Side-chain replacements in a minibinder against ResA

The target is the thiol-disulfide oxidoreductase ResA from Planctomycetes bacterium Poly30.

Target sequence: MLPAAGRTVLVDTRGKSHDINATLASGKQVAFVFWQPWCTSCKAEAPVASQAATRFSSELEVIGVVSGPEGSVDEDAMKEALFSWGMTYPSIRDTSMELTNGLGIEGAPTIVIVNPDGSIAYNAHVAPEEWGHRTTQ

Starting sequence of the 71-residue minibinder: NAAALLLEEAVHEFKRLRKEGASAEEIEEQKAKIQSLLAEVKKLKSKNQHQRQYYKKAIKEAEKELAELDQ

Computed backbone of the complex, before any changes:
Amino acid sequence: MLPAAGRTVLVDTRGKSHDINATLASGKQVAFVFWQPWCTSCKAEAPVASQAATRFSSELEVIGVVSGPEGSVDEDAMKEALFSWGMTYPSIRDTSMELTNGLGIEGAPTIVIVNPDGSIAYNAHVAPEEWGHRTTQ
Amino acid sequence: NAAALLLEEAVHEFKRLRKEGASAEEIEEQKAKIQSLLAEVKKLKSKNQHQRQYYKKAIKEAEKELAELDQ
């Protein structure tokens, strides 16, 4: 289940608010993509997540997450990655670690997809084969 | 537990500080942070092979960077 730290308004690195509860209530999934600016595997996943964010925008919202207290990540390196990786989705800094710890994240990349009811649809270190809609098993 | 993720962050900040010519005090402070996180990560256990490999990688990079400081 999505923890309380994710059931709130999240503010992205550009200062824009994203109301996660409203998104889930609208019937959309939310994909949290955990990444770090030096992470080469994360860089490789960014185009896939960007395509999903664009292609499935009616049923999925993608939000990147960079974990760590203030000062734990070089802000210039993060801004360079946000620009150069072509991410079409916003990213947040989880400086409290509450979202990261609540989802049990232990490394990057990690992709977590949350269903509208708050249940976890996906949790793995690579992009899912199918985004937006979970096909039946 | 996010300790391995935080360890990687601390190691990359350490590399930046050294490259940019940070003061000896800043370097030593970051080294102490790395040592503390390294000890924590070495206690972590996981049945998940991907997470065990992630922990090993984080430990290896931290130990490499600490050893290079002593040269």
């Amino acid at each position: 289940m999505l923890p309380a730290a994710g059931r709130t308004v999240l503010v992205d690195t550009r200062g824009k608010s994203h109301d996660i509860n409203a998104t889930l209530a609208s019937g959309k999934q939310v994909a949290f993509v955990f990444w770090q600016p030096w992470c080469t595997s994360c860089k490789a996943e960014a185009p896939v997540a960007s395509q999903a964010a664009t292609r499935f925008s009616s049923e999925l919202e993608v939000i990147g997450v960079v974990s760590g207290p203030e000062g734990s990540v070089d802000e210039d390196a993060m801004k360079e990655a946000l620009f150069s990786w072509g991410m079409t989705y916003p990213s947040i800094r989880d400086t409290s670690m509450e979202l990261t710890n609540g989802l049990g994240i232990e490394g990057a990349p990690t992709i977590v997809i949350v269903n509208p009811d708050g249940s976890i649809a996906y949790n793995a270190h690579v992009a899912p084969e199918e985004w937006g809609h979970r096909t039946t098993q | 537990n996010a300790a391995a993720l935080l360890l990687e962050e601390a190691v990359h900040e350490f590399k930046r500080l050294r490259k940019e010519g940070a003061s000896a005090e800043e370097i030593e402070e970051q080294k102490a942070k790395i040592q503390s996180l390294l000890a924590e990560v070495k206690k972590l256990k996981s049945k998940n092979q991907h997470q065990r490999q992630y922990y090993k990688k984080a430990i290896k990079e931290a130990e490499k960077e600490l050893a290079e400081l002593d040269q």

All structures and binding effects described here are predicted by computation, and none has been measured in the laboratory.

Step 1 makes the replacement N1Y in the binder, and predicted affinity falls. N1 sits in the loop at the start of the chain and has a backbone hydrogen bond to target E106. With tyrosine there, no reliable bound arrangement emerges. A backbone bond need not depend on the side chain, so the old contact does not explain the loss, though the large ring may be hard to accommodate. The starting design remains the parent sequence, meaning the best design so far, on which the next replacement is made.

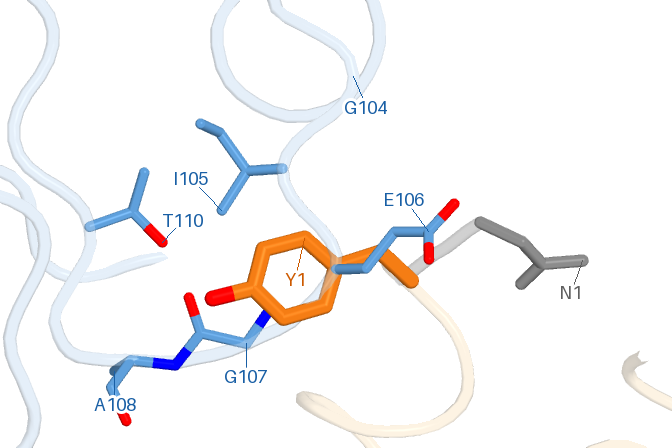
N1Y laid onto the parent's pose near target I105, E106 and G107, with the old side chain in gray, the new one in orange and target residues in blue. These views use one predicted model apiece and draw its polar contacts as dashes; the text counts only contacts that most of the models share.

Step 2, H12W, is predicted to be very harmful. In the parent sequence, H12 on the binder's first helix rests against target W38. The variant cannot be placed on the target with confidence, so its contacts are unknown. Two tryptophans can pack well together, but the space beside W38 may suit only a ring as small as histidine's. H12 stays.

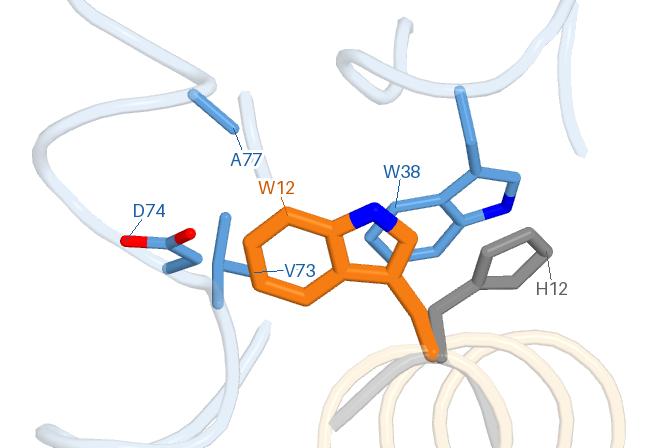
H12W superimposed on the parent's pose, with target W38, V73, D74 and A77.

With L5I in step 3, predicted affinity rises sharply. L5, also on helix 1, has a backbone hydrogen bond to target Q36 and lies against target S67 and G107. Isoleucine instead lies along target I105, E106 and G107. Elsewhere, binder Y54 gains a hydrogen bond to target Q36 and a contact with target A108.

Leucine and isoleucine are the same size, but isoleucine branches closer to the backbone. That shape probably fits this target loop better and lets helix 3, which carries Y54, settle in as well. L5I becomes part of the parent sequence.

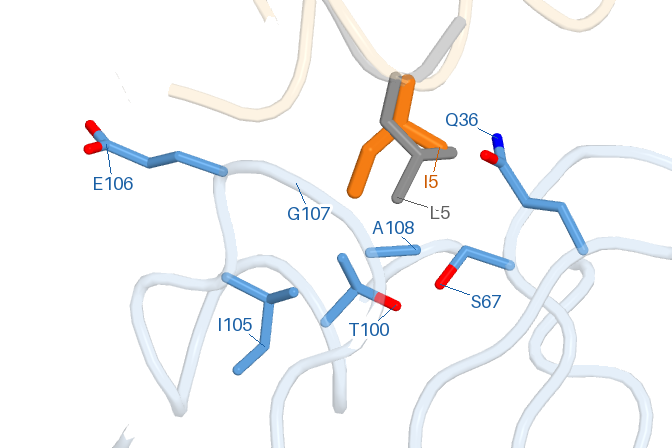
L5I among target Q36, S67 and the loop from I105 to A108.

Step 4 tries Q51I, which is predicted to be helpful. Q51 on helix 3 touches target E106 and forms a hydrogen bond with its backbone. Isoleucine cannot make that bond, but it keeps the contact with E106 and also reaches target H125. The backbone bond from binder N1 to E106 disappears too. The likely reading is that nonpolar packing against the glutamate's carbon chain and the histidine ring is worth more here than hydrogen bonds for which water competes. The parent sequence now carries L5I+Q51I.

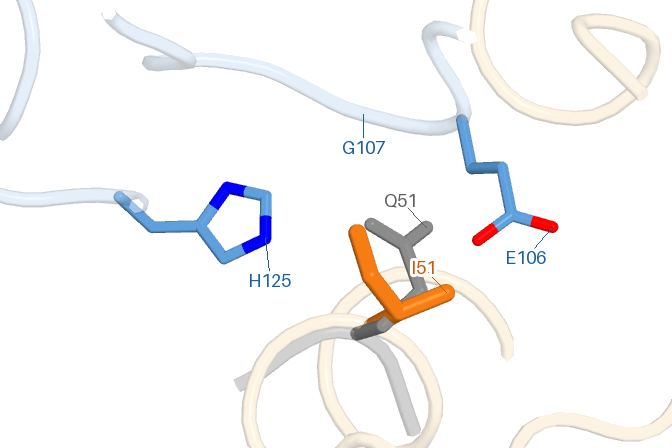
Q51I beside target E106, G107 and H125.

In step 5, E8R makes predicted affinity fall steeply. E8 on helix 1 both leans on target W38 and is hydrogen-bonded to it in the parent sequence, whereas the arginine variant has no dependable pose. A carboxylate can accept a hydrogen bond from a tryptophan's ring NH. Arginine is a donor, is longer and has the opposite charge, so it plausibly cannot fill the same role. E8 is kept.

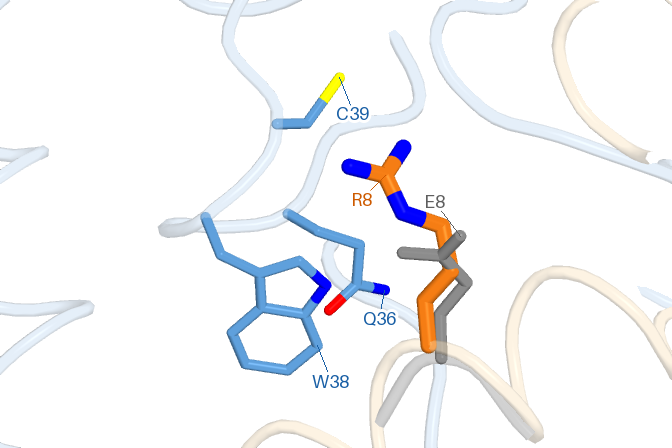
E8R with target Q36, W38 and C39.

Step 6 is Y54W, and the predicted harm is large. Y54 on helix 3 has a hydrogen bond to target Q36 while covering target G107 and A108. The modelled complex with tryptophan is too uncertain to read contacts from. Glycine and alanine leave a loop's backbone accessible to a flat ring, but tryptophan is wider than tyrosine and lacks its hydroxyl, so it may spoil both the fit and the bond. The parent sequence is unchanged.

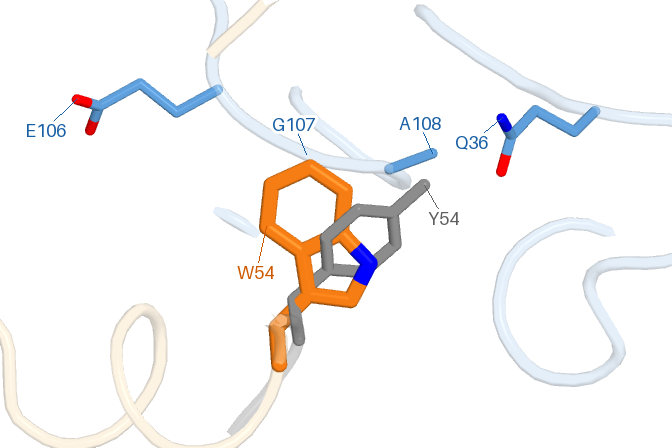
Y54W laid over the parent's pose, next to target Q36, E106, G107 and A108.

Step 7 tests Y54L at the same position, and predicted affinity again falls a long way. Leucine still touches target G107 but loses the contact with A108 and the hydrogen bond to Q36. Binder E8 also loses its bond to target W38, while the backbone bond from binder N1 to target E106 returns. Taken with Y54W, this suggests that neither aromatic nor hydrophobic character is enough, and that the site favors tyrosine's particular reach and polar tip. Y54 is retained.

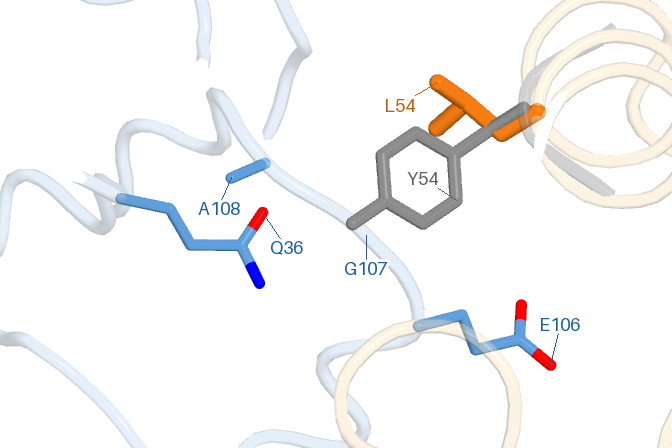
Y54L facing target Q36, G107 and A108.

A4Y, in step 8, is predicted to be strongly harmful. A4 on helix 1 only grazes target E106, and the tyrosine variant yields no trustworthy placement. An alanine with little contact can look like spare room for a larger side chain. This one, however, is next to the target loop that binder I5 and Y54 rest on, and a bulky ring could obstruct their approach. The alanine stays.

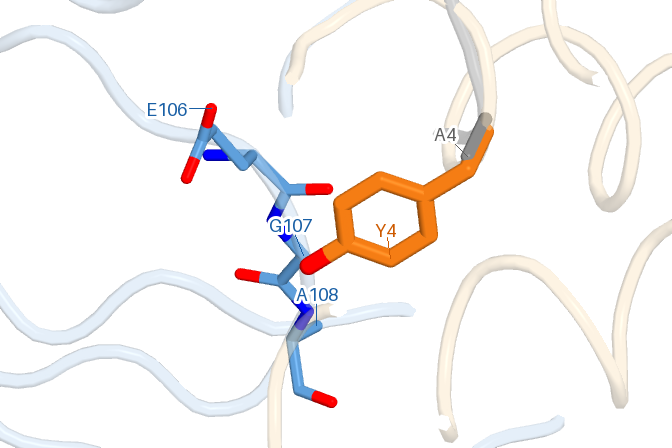
A4Y overlaid on the parent's pose, by target E106, G107 and A108.

Step 9 introduces E9P, with a large fall in predicted affinity. E9 on helix 1 contacts target W38, S72 and V73 and makes a hydrogen bond to S72. No convincing complex is predicted with proline. Proline cannot make that side-chain bond, and it lacks the backbone NH that a helix relies on, so it may also distort the segment holding binder I5, E8 and H12. This one variant cannot separate the two effects, and it is dropped.

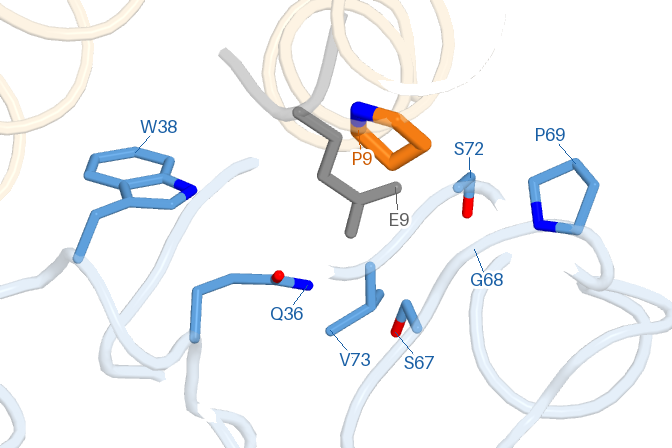
E9P with target W38, S72, V73 and their neighbors.

Predicted affinity falls in step 10, with A2G. A2, in the binder's opening loop, makes only glancing contact with target M97, T100, N101 and I105. Glycine still brushes M97, N101 and I105, but no longer T100. So small a change in contacts explains little. Losing the methyl group and loosening the backbone just ahead of helix 1 may both contribute. The parent sequence keeps A2.

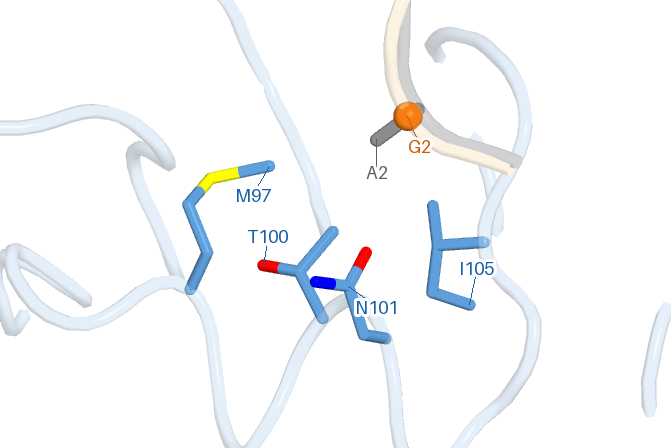
A2G near target M97, T100, N101 and I105.

Step 11 makes I5V, and predicted affinity falls heavily. I5 lies along target I105, E106 and G107, whereas the valine variant has no well-defined binding mode. Valine branches in the same way as isoleucine but is one carbon smaller. Branching alone therefore seems insufficient, and the extra carbon is probably needed to fill the space against the loop. I5 remains.

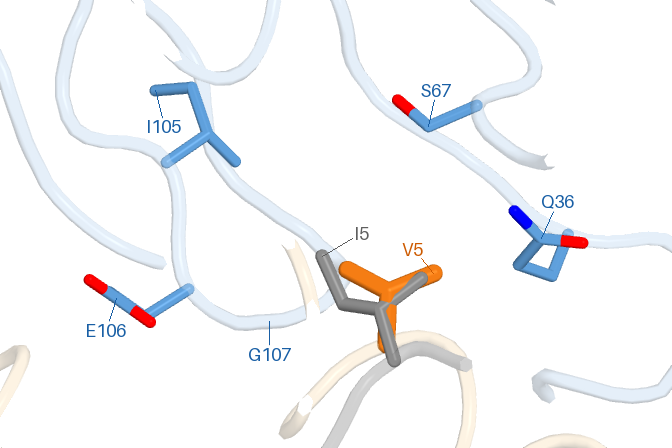
I5V amid target Q36, S67, I105, E106 and G107.

Step 12, I51L, is predicted to be harmless, leaving affinity about level. Leucine touches target E106 and H125 just as isoleucine does. Binder N1 regains its backbone bond to E106, and binder Y55 loses its hydrogen bond to the same residue. Position 51 appears to accept either shape of nonpolar side chain so long as both target residues are reached. With no gain to carry forward, the parent sequence keeps I51.

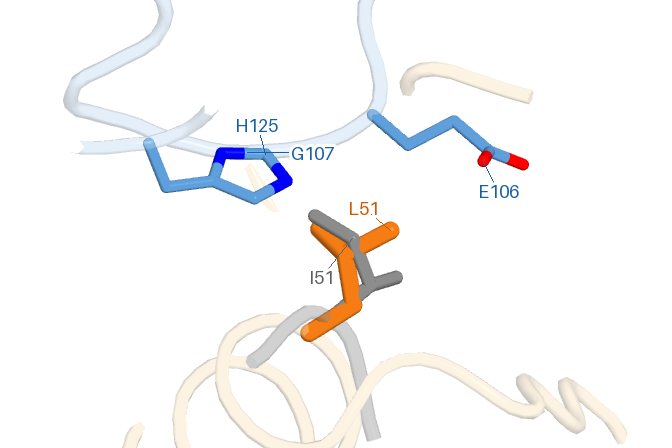
I51L alongside target E106, G107 and H125.

In step 13, I5L restores the starting residue, and predicted affinity falls. Leucine recovers the backbone hydrogen bond to target Q36 and touches Q36 and G107, but it gives up target I105 and E106. Binder E8 also loses its hydrogen bond to target W38. This agrees with step 3, now with I51 present, and suggests that packing along the loop matters more than the backbone bond. Isoleucine is kept.

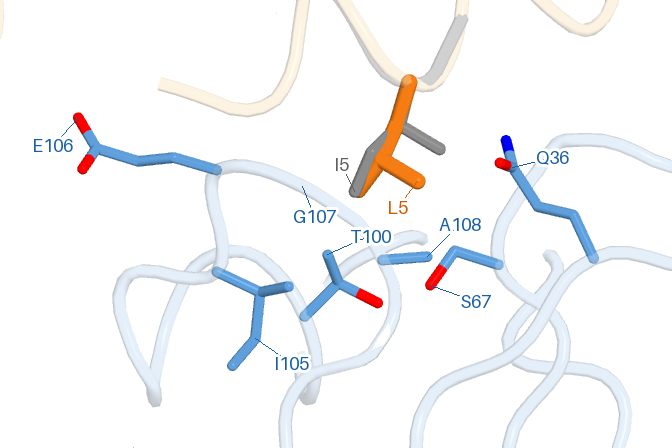
I5L with target Q36, S67 and residues I105 to A108.

Step 14 brings I51S, predicted to be very harmful. Serine touches target E106 and forms a hydrogen bond with it, but does not reach H125. Farther away, binder I5 loses its contact with target I105, and binder Y54 its bond to target Q36. Both polar residues seen at position 51, glutamine and serine, bond to E106 yet fare worse than isoleucine. A nonpolar side chain spanning E106 and H125 may help hold the neighboring contacts in place. I51 stays.

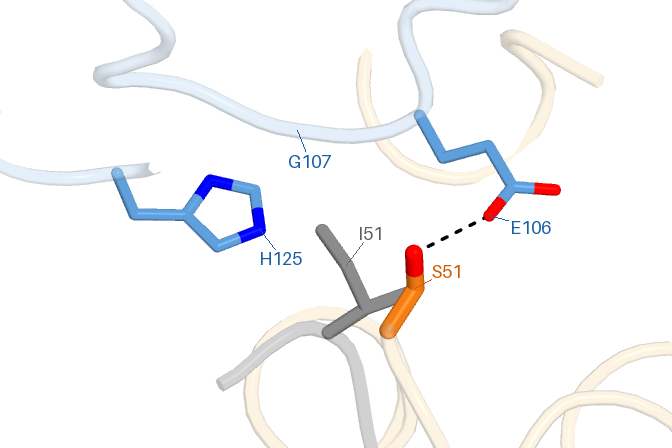
I51S next to target E106, G107 and H125.

With L6E in step 15, predicted affinity falls sharply. L6 on helix 1 sits against target M97, a typical hydrophobic pairing. The glutamate variant cannot be positioned reliably. Putting a charge against methionine would mean shedding water with no polar partner in return, which is a plausible cause. The replacement is not kept.

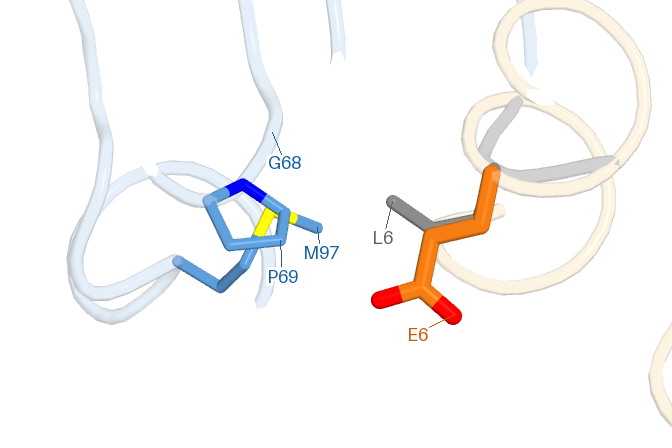
L6E mapped onto the parent's pose, with target G68, P69 and M97.

Step 16 tries L6Y, which is also predicted to do great harm. Where leucine meets target M97, tyrosine gives no pose certain enough to interpret. Tyrosine has ample nonpolar surface, so its length, rigidity or hydroxyl may be the difficulty. Together with L6E, this points to a site that prefers a medium-sized aliphatic side chain, and L6 is retained.

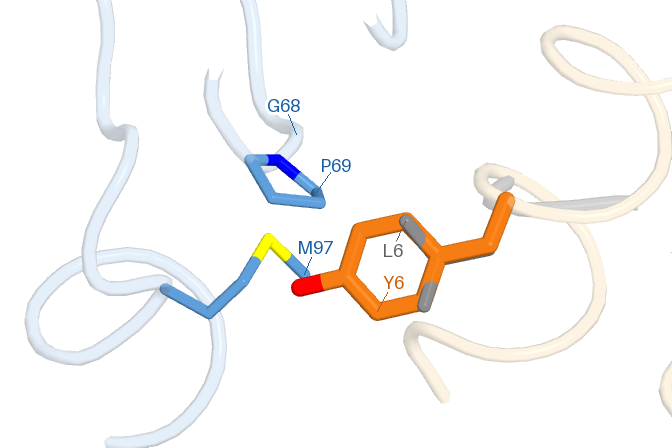
L6Y placed on the parent's pose, beside target G68, P69 and M97.

The best design overall is L5I+Q51I. Its predicted affinity is far above that of the starting design, and its interface is modelled with confidence.

Final sequence: NAAAILLEEAVHEFKRLRKEGASAEEIEEQKAKIQSLLAEVKKLKSKNQHIRQYYKKAIKEAEKELAELDQ

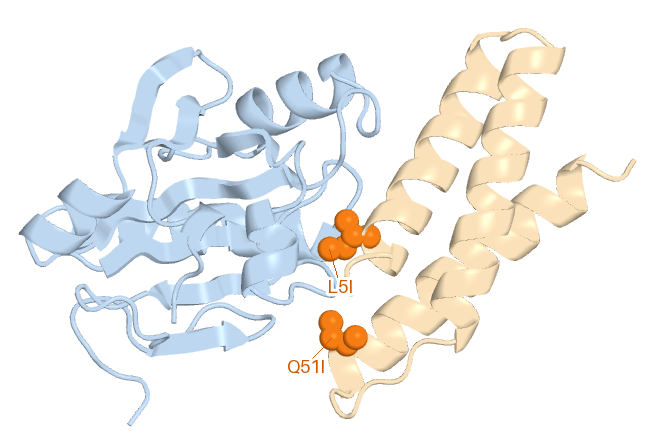
The whole final complex, with the target in pale blue, the binder in pale orange and the replaced side chains I5 and I51 as orange spheres.

The predictions favor a binder that holds the target loop from I105 to A108 with both helix 1 and helix 3. Position 5 is best served by isoleucine, ahead of both leucine and valine. Position 54 favors tyrosine, which covers target G107 and A108 and bonds to Q36. Position 51 needs a nonpolar side chain that reaches target E106 and H125, with isoleucine and leucine about equal.

Along the rest of helix 1, the predictions favor leucine at 6 against target M97, glutamate at 8 and histidine at 12 against target W38, and glutamate at 9 bonded to target S72. The final model also has a salt bridge from binder R16 to target D74, binder H50 against target H125, and a hydrogen bond from binder Y55 to target E106, though no replacement tests these.

The changes to avoid, on these predictions, are larger aromatic residues at 1, 4, 6, 12 and 54, leucine at 54, a negative charge at 6, arginine at 8, proline at 9 and glycine at 2. At positions 5 and 51, close nonpolar packing is predicted to serve better than an extra hydrogen bond.